A proline lodged within a helix is the most distinctive residue of this site on PhnG, a subunit of alpha-D-ribose 1-methylphosphonate 5-triphosphate synthase from Hyphomicrobiales. Around it lies a largely helical surface of hydrophobic and charged side chains, and facing it is a designed antibody Fv. Every structure and binding outcome described here is predicted, and none has been measured.

The target sequence is: MENEQAATAERSAWLGVMSRAHKGELEALANGIVSDVKFERLRAPHVGLVMVRGRAGGTGTVFNLGEMTIARASIRLSDGTVGHGYVQGRDKRKAEMVAIVDALLQQPDRREGILSMVIEPLRLKAEMRRLAVRQKAAATKVEFFTVARGEEFA

The starting Fv is: VH: QVQLVQSGAEVKKPGASVKVSCKASGYDFETYTINWVRQAPRQGLEWMGMILPWAGYTRYAQKFKDRVTMTRDTSTSTVYMELSSLRSEDTAVYYCARGGKGLDYGHLEYWGQGTLVTVSS VL: DIVMTQTPLSLSVTPGQPASISCRSSESLLYSNGKNYLYWYLHKPGQPPQLLIYLGSNRASGVPDRFSGSGSGTDFTLKISRVEAEDVGVYYCMQGRRGRLTFGGGTKVEIK

Folding the sequences together gives this model.
């Protein structure tokens, strides 16, 4: 149970890092890894809609704020490992790249290398952006929450 | 066309720090690691750590982790290795070398010319 | 940490004769992509180290075909089919798995 929960949390973390990364950032770090990979598409990359929802006061009624476009991809590696990619917007190529890297990260012999050379650098870059935004937005702060329509993230 | 040019030789006393620079040109600076490798007299090659200039991500060999700091300046395409609390055993030639992309970390095809650091009382 | 063990520590070779250097790693260097993350370097006096072989068996650009790498998993060999005067130096195997690099102890090659 602890190992399964830790593995799920770790996977949610790297999926979040890649989802928040800019496409150019992800491509710059991951292209060399994914270009060597043989994989099967379980589903063609596609674009769908999700409901953006809010909740008043944490216990209040869930209400709809609008719809958000996401791109999705699912692939399988030759050893049977399945990877998934979910990215905001219409970027099918980014979604597929996320799916491939997600699958590779589930392979123990590749995980540490990809964490160190792709995920951690992307995490650091996102943190630097977050700190810069916090400084500029100190006087005014607006928060919104998203909940995927009909599907839970990670 | 790939070039790595290091700063010049240094003489230091025990307890001081040294900061060696490595200026890169001829390639996409931010997306390749720069590794630091040293060789002390009559010793083998020893990996000290690496930096990926992208966001300043670093990884250090366990032996050096408490004394080494690697940084970069993307505006000048330069990486720095600073080694603190110097001892006479740190007398060595220090090399920077460009790593490979992806999982080809050990593909150190391009090397700087080396920087002699002498630590003496 | 992966430990790299080279043998022999030194070689004295008559010019034109073959040489063979062994490298053993404490863990497999073979990834699931079928590649061995094992590298060979030559460190000649007065020069930076030079990459000879990458990913177990591939010669780097400009490296003469008398150099060949073989092996897989934990056991690797560098062969020089005919040693020349310019081959004098210290040869290192190195592992590049997991984003950390580890050199072997080195093998000094001399003529005679």
């Amino acid at each position: 149970m602890e190992n399964e929960q830790a593995a799920t949390a770790e996977r949610s973390a790297w999926l979040g890092v890649m989802s928040r990364a800019h496409k150019g950032e992800l491509e710059a770090l991951a292209n060399g890894i994914v270009s060597d990979v043989k994989f099967e598409r379980l589903r063609a990359p596609h674009v769908g809609l999700v409901m953006v929802r809010g909740r008043a006061g944490g216990t209040g009624t869930v209400f709809n704020l609008g719809e958000m476009t996401i791109a999705r991809a699912s692939i399988r590696l030759s050893d049977g490992t399945v990877g998934h990619g979910y990215v905001q917007g219409r970027d099918k190529r980014k979604a597929e790249m996320v799916a491939i890297v997600d699958a590779l990260l589930q392979q123990p012999d590749r995980r540490e290398g990809i964490l160190s050379m792709v995920i951690e650098p992307l995490r650091l870059k996102a943190e630097m952006r977050r700190l810069a935004v916090r400084q500029k937005a100190a006087a005014t702060k607006v928060e919104f929450f998203t909940v995927a329509r009909g599907e839970e993230f990670a | 066309q790939v070039q790595l040019v290091q700063s010049g030789a240094e003489v230091k006393k025990p307890g001081a720090s040294v900061k060696v620079s490595c200026k890169a040109s001829g390639y996409d600076f931010e997306t390749y690691t720069i590794n630091w490798v040293r060789q002390a007299p009559r010793q083998g090659l020893e990996w000290m750590g690496m930096i990926l200039p992208w966001a300043g991500y670093t990884r250090y060999a366990q032996k050096f982790k408490d004394r080494v700091t690697m940084t970069r300046d993307t505006s000048t395409s330069t990486v720095y290795m600073e080694l603190s609390s110097l001892r006479s055993e740190d007398t060595a030639v220090y090399y920077c070398a460009r790593g490979g992309k992806g999982l080809d970390y050990g593909h150190l095809e391009y090397w700087g010319q080396g920087t002699l650091v002498t630590v003496s009382s | 940490d992966i430990v790299m063990t080279q043998t022999p520590l030194s070689l004295s070779v008559t010019p034109g004769q073959p040489a063979s250097i062994s490298c053993r790693s404490s863990e497999s260097l073979l990834y699931s992509n079928g590649k061995n993350y094992l590298y060979w370097y030559l460190h000649k006096p007065g020069q930076p180290p030079q990459l000879l072989i990458y990913l177990g068996s591939n010669r780097a650009s400009g490296v003469p075909d008398r150099f060949s790498g073989s092996g897989s998993g934990t056991d690797f060999t560098l062969k020089i089919s005919r040693v020349e005067a310019e081959d004098v130096g210290v040869y290192y195997c190195m592992q590049g798995r997991r984003g950390r690099l580890t050199f072997g102890g080195g093998t000094k090659v001399e003529i005679k």

Binder residues carry the prefix H: for the heavy chain or L: for the light chain, numbered sequentially along each, and target residues have no prefix. At the start, H:Leu52, H:Trp54 and H:Tyr57 of CDR-H2 gather around the proline, Pro121. CDR-H3 lies against Arg110, Gly113 and Met117, while the light chain reaches Asp36, Asp109, Arg110 and Glu112. Each mutant is made from, and compared with, the best design so far, called the parent.

With H:Y57F, the binder is predicted to hold the target about as tightly as before, and the parent stays. The tyrosine rests on Ser116, Glu120, Pro121 and Leu124, and phenylalanine keeps all but Leu124. Other contacts come and go: H:Tyr105 loses its hydrogen bond to the Gly113 backbone, for example, while L:Arg97 gains one to the Asp109 backbone. The ring seems to matter more than its hydroxyl.

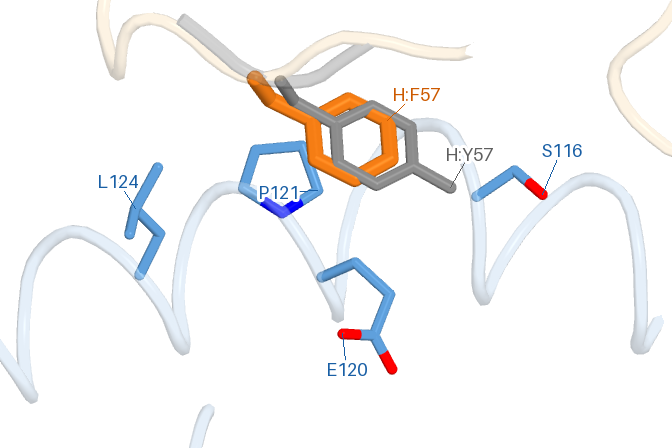
H:Y57F beside Ser116, Glu120, Pro121 and Leu124, with the old side chain gray, the new one orange and target residues blue. The close-ups each come from a single predicted structure, whose polar contacts are dashed; the discussion ignores those that don't recur across predictions.

Prediction flags H:L103V as probably looser than the parent. The leucine, in CDR-H3, lies against Arg110 and Gly113, but the valine mutant cannot be placed reliably on the target. Branching next to the backbone may suit this loop poorly, though there are no new contacts to test that idea.

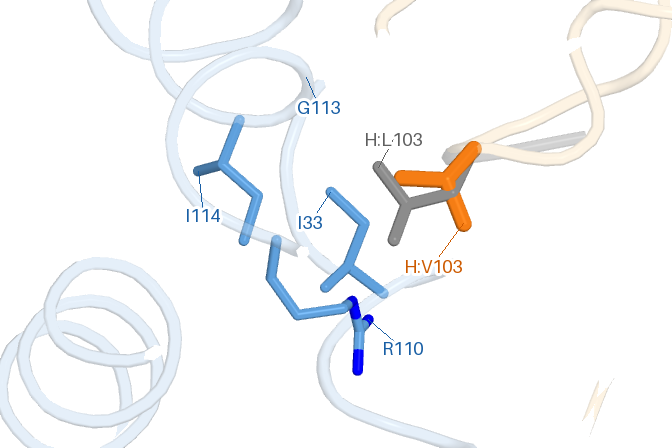
H:L103V with Ile33, Arg110, Gly113 and Ile114.

When L:S32W is present, the binder's hold is expected to loosen greatly. This CDR-L1 serine hydrogen-bonds to Asp109 through both side chain and backbone. The mutant yields no dependable complex, but a bulky indole plausibly cannot fit where a small hydroxyl meets a carboxylate.

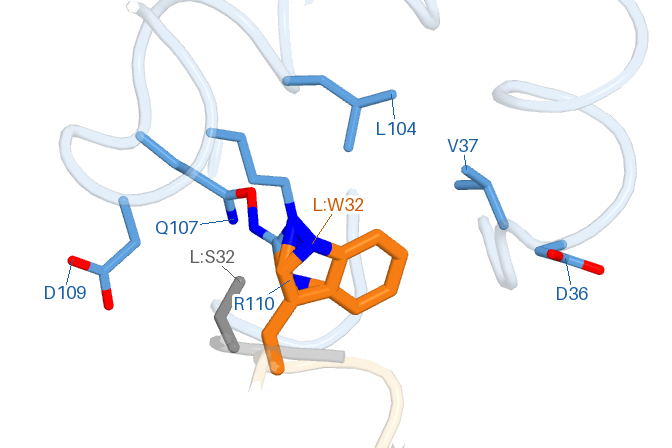
L:S32W among Asp36, Gln107, Asp109 and Arg110.

With H:Y57M, the modelled binding is far weaker. The tyrosine covers the helix from Ser116 to Leu124, whereas the methionine mutant's position on the target is uncertain. Since phenylalanine is tolerated, the likely loss is the flat, rigid ring, which a flexible chain imitates poorly.

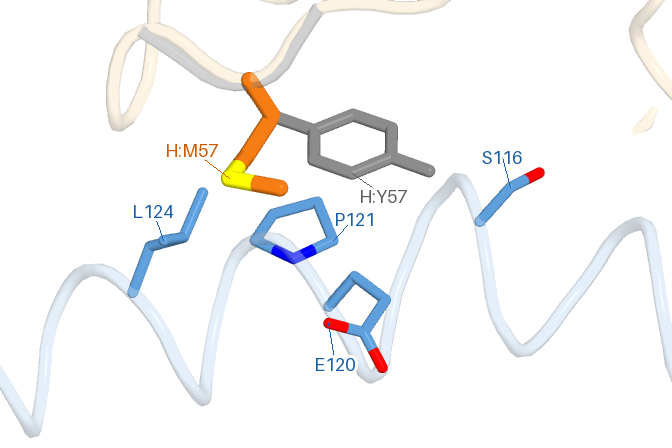
H:Y57M laid onto the parent's pose, beside Ser116, Glu120, Pro121 and Leu124.

The pair H:R59S and H:L103Y is flagged in prediction as much looser than the parent. Serine cannot reproduce the salt bridge from H:Arg59 in CDR-H2 to Glu112, and tyrosine brings a larger group to the leucine's place by Arg110 and Gly113. No trustworthy arrangement emerges, and neither swap can be blamed alone. The starting design remains the parent.

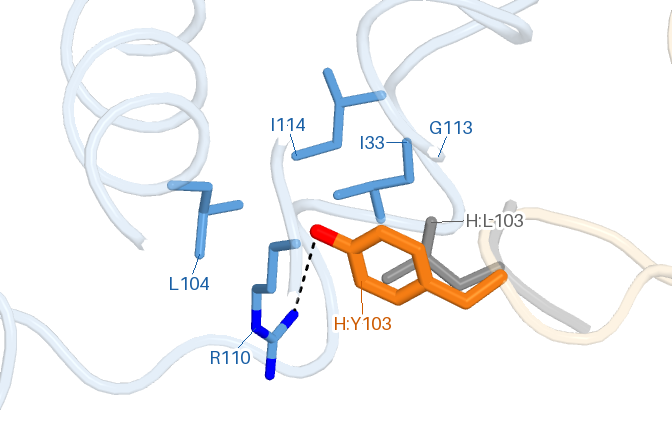
H:L103Y with Ile33, Leu104, Arg110, Gly113 and Ile114.

When H:Y105W and L:Y31L are both present, the computed hold tightens, and this mutant becomes the parent. In CDR-H3, tryptophan lies on Gly113 and Met117 as the tyrosine does, but gives up the hydrogen bond to the glycine backbone. Glycine leaves a helix surface open, which may suit a broad ring. In CDR-L1, leucine settles against Asp109, where the tyrosine only grazes Asp109 and Arg110. L:Ser32 also gains a hydrogen bond to Gln107, while packing is lost between H:Trp54 and Ala28 and between L:Arg98 and Glu112. The credit belongs to the pair.

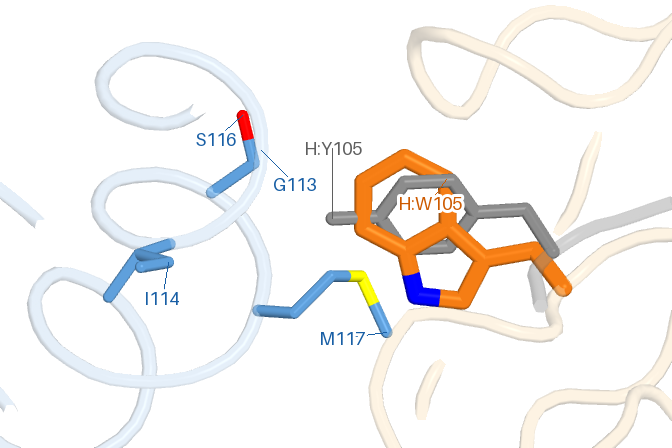
H:Y105W with Gly113, Ile114, Ser116 and Met117.

With H:W54F and L:G99P, the binder is predicted to bind far more tightly, and both swaps are carried forward. Phenylalanine meets the same residues as the parent's tryptophan: Glu25, Leu29, Pro121, Leu122 and Lys125. In CDR-L3, a glycine with no lasting contact gives way to a proline that rests on Glu112 and Ser116. Proline may stiffen the loop as well as add surface, and the smaller ring may fit its patch more easily, but this mutant does not separate those effects.

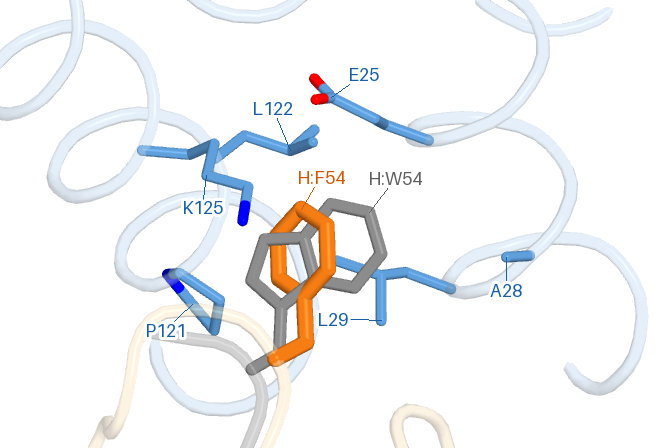
H:W54F among Glu25, Ala28, Leu29, Pro121, Leu122 and Lys125.

For H:A55L, the prediction is a much looser complex than the parent's. The alanine, in CDR-H2, touches Leu124 and Lys125, and leucine keeps both while extending to Met128. The contacts therefore do not explain the loss. Crowding or loop strain is possible, and touching more of the target is evidently no guarantee of a better fit.

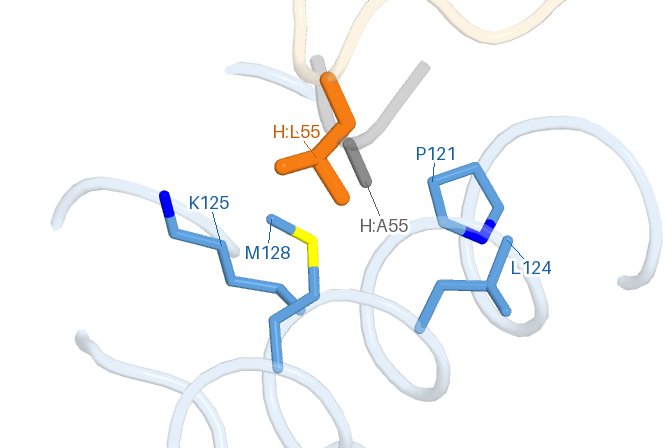
H:A55L with Pro121, Leu124, Lys125 and Met128.

Once H:M50H and H:F54Y are in place, the hold is expected to loosen. Histidine, like the methionine it replaces in CDR-H2, only brushes Met117. Tyrosine retains the phenylalanine's contacts and adds a hydrogen bond to Glu25, but H:Tyr57 loses Leu124 and H:Arg59 loses a hydrogen bond to Ser116. Both swaps bring polar groups toward hydrophobic surface, where shedding water may cost more than the new bond repays.

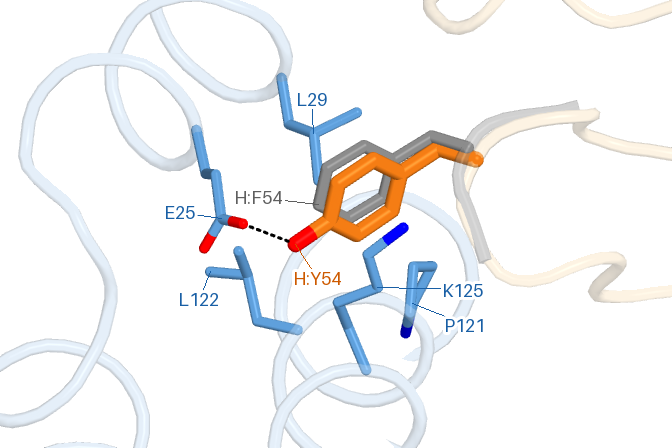
H:F54Y among Glu25, Leu29, Pro121, Leu122 and Lys125.

With H:F54N and H:L103Y, the binder appears in prediction to bind less tightly. Asparagine abandons the phenylalanine's patch, keeping only a faint touch on Lys125. The tyrosine preserves the leucine's contacts, now Ile33 and Arg110, and adds Ile114 and a hydrogen bond to the Arg110 backbone. L:Pro99 meanwhile loses Glu112. Uncovering Leu29, Pro121 and Leu122 may outweigh the added contacts, although the tyrosine could itself be a burden.

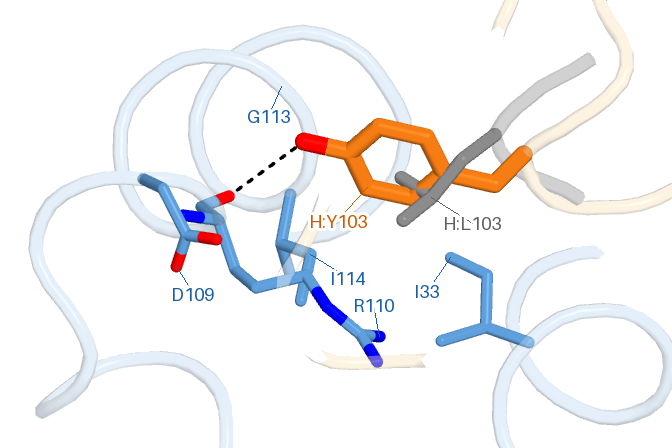
H:L103Y with Ile33, Asp109, Arg110, Gly113 and Ile114.

Prediction flags the combination of H:A55W and H:Y57I as far looser than the parent. The original residues together cover Ser116, Glu120, Pro121, Leu124 and Lys125, and their replacements cannot be located with confidence. The result agrees with earlier signs that H:Ala55 should stay small and H:Tyr57 aromatic, without showing which matters more.

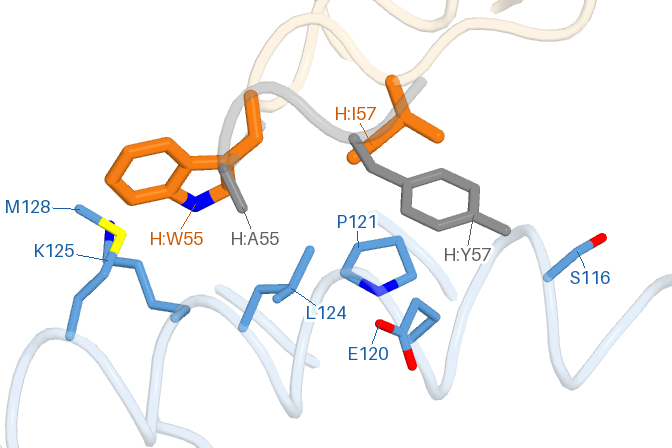
H:A55W and H:Y57I with Ser116, Glu120, Pro121, Leu124, Lys125 and Met128.

When H:R59K and H:L103A are present, the modelled hold stays about the same, and the parent is retained. The arginine's salt bridge to Glu112 and hydrogen bond to Ser116 give way to a glancing contact between lysine and Ser116. Alanine scarcely reaches Ile33, where leucine lies against both Ile33 and Arg110. The contacts do not account for so even an outcome, which suggests that those lost contribute little on balance in this parent.

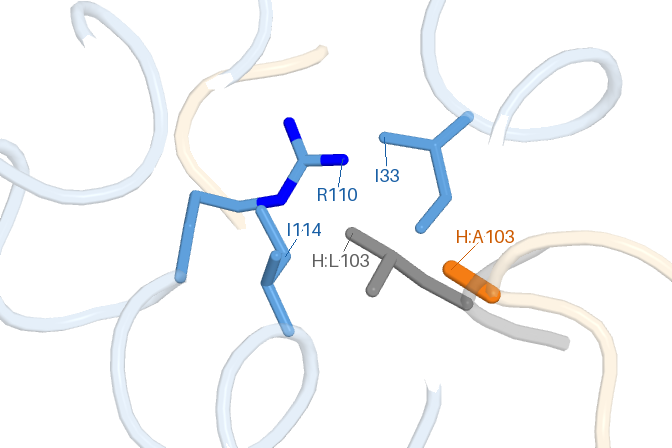
H:L103A with Ile33, Arg110 and Ile114.

With H:L103E, the binder is computed to bind more tightly, and this mutant becomes the parent. Glutamate keeps the leucine's contacts with Ile33 and Arg110 and adds a salt bridge to that arginine. Its methylene groups seem to do the packing while its carboxylate answers a charge that leucine cannot. Elsewhere, L:Pro99 trades Glu112 for Gly113 and Met117.

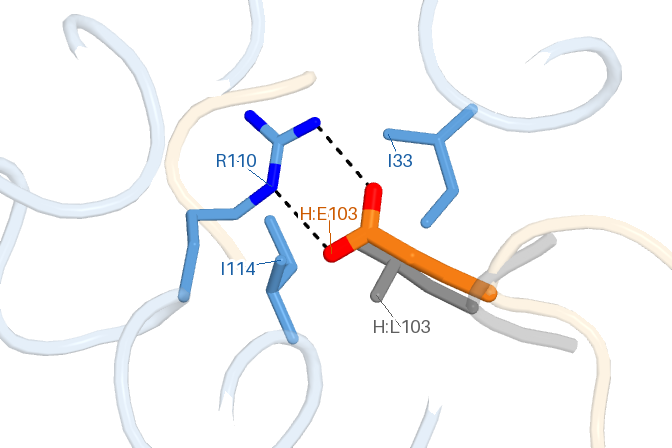
H:L103E with Ile33, Arg110 and Ile114.

For H:E103N, the predicted verdict is probably looser than the parent. The shorter, neutral asparagine loses the salt bridge and only skims Ile33 and Arg110. L:Asn33 also loses contact with Arg110, although L:Pro99 gains Ser116. This single swap supports the inference that glutamate's charge and reach are useful together.

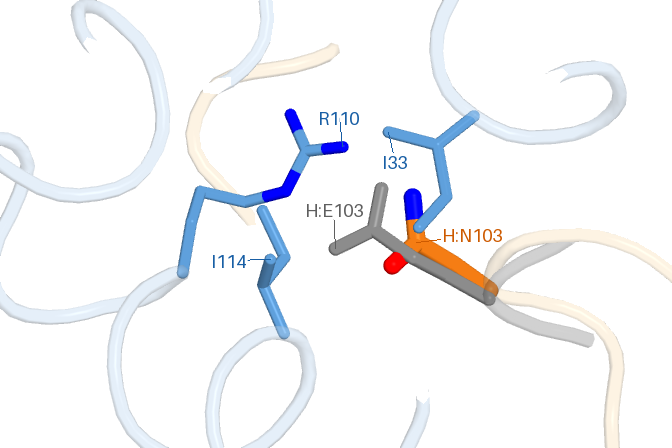
H:E103N with Ile33, Arg110 and Ile114.

Once L:L31H and L:S32H are in place, the hold is predicted to loosen. L:His31 keeps the leucine's contact with Arg110 but not with Asp109. L:His32 leans on Gln107 and Asp109 and retains the backbone hydrogen bond to Asp109, but the serine's side-chain bonds to both are gone. H:Glu103 and L:Asn33 also stop packing against Arg110. L:Arg97 gains a salt bridge to Asp109 and a hydrogen bond to its backbone, apparently too little to make up for the disturbed network.

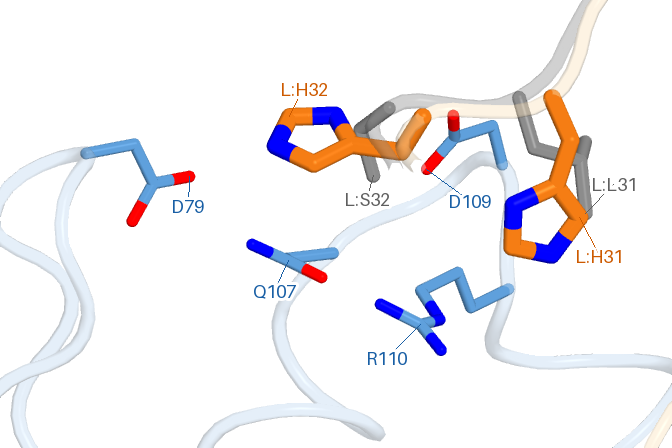
L:L31H and L:S32H with Asp79, Gln107, Asp109 and Arg110.

With H:F54W and H:E103N, the binder is expected to bind less tightly, so the parent stands. Tryptophan covers the same residues as phenylalanine and adds a backbone hydrogen bond to Lys125. Asparagine offers Arg110 a hydrogen bond in place of glutamate's packing and salt bridge. L:Asn33 again loses Arg110, and L:Pro99 shifts from Met117 to Glu112 and Ser116. Because H:E103N is unfavorable alone, the result says little about which ring is preferable.

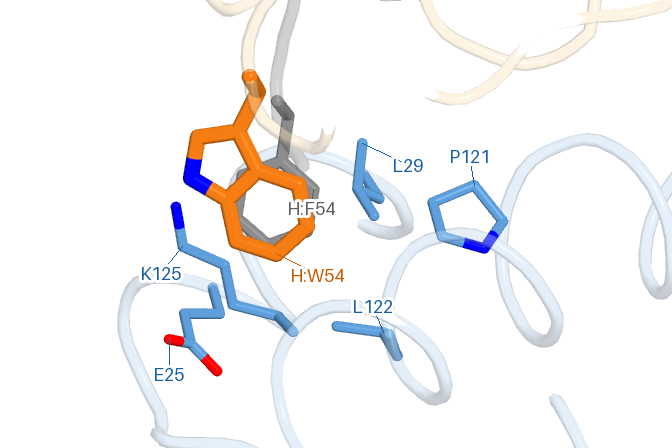
H:F54W among Glu25, Leu29, Pro121, Leu122 and Lys125.

The best design of the series carries H:W54F, H:L103E, H:Y105W, L:Y31L and L:G99P. It is predicted to bind far more tightly than the starting Fv, and its interface is modelled with confidence.

Its sequence is: VH: QVQLVQSGAEVKKPGASVKVSCKASGYDFETYTINWVRQAPRQGLEWMGMILPFAGYTRYAQKFKDRVTMTRDTSTSTVYMELSSLRSEDTAVYYCARGGKGEDWGHLEYWGQGTLVTVSS VL: DIVMTQTPLSLSVTPGQPASISCRSSESLLLSNGKNYLYWYLHKPGQPPQLLIYLGSNRASGVPDRFSGSGSGTDFTLKISRVEAEDVGVYYCMQGRRPRLTFGGGTKVEIK

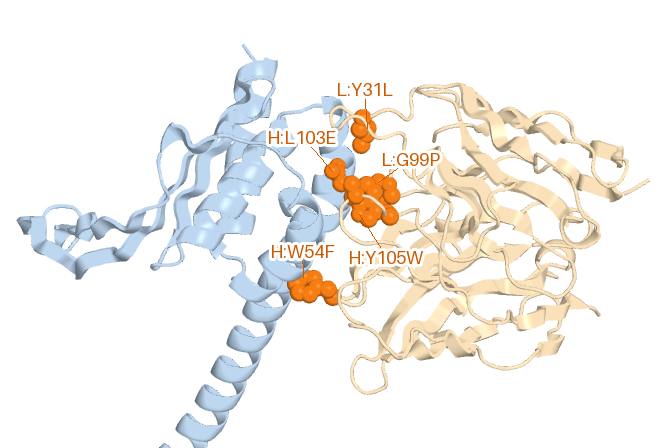
The whole final complex, with the target pale blue, the binder pale orange and the side chains that differ from the start as orange spheres.

Around Pro121, the predictions favor aromatic rings with a small residue between them. H:Phe54 covers Leu29, Pro121 and Leu122, H:Ala55 sits by Lys125, and tyrosine or phenylalanine at H:57 lies along the helix. Over Gly113 and Met117 they favor H:Trp105 and L:Pro99, although the case for each, like that for H:Phe54 and L:Leu31, rests on paired swaps.

At the polar end of the site, they favor glutamate at H:103 to pair with Arg110, and a small hydrogen-bonding serine at L:32 for Gln107 and Asp109, with L:Leu31 alongside. L:Lys35 and L:Arg98 form salt bridges to Asp36 and Glu112, but their importance is untested. The changes to avoid are bulk at H:55 or L:32, loss of the ring at H:57, valine or asparagine at H:103 and, less certainly, tyrosine or asparagine at H:54. Across this surface, the predictions reward a side chain matched in shape and charge more reliably than one that simply reaches more of the target.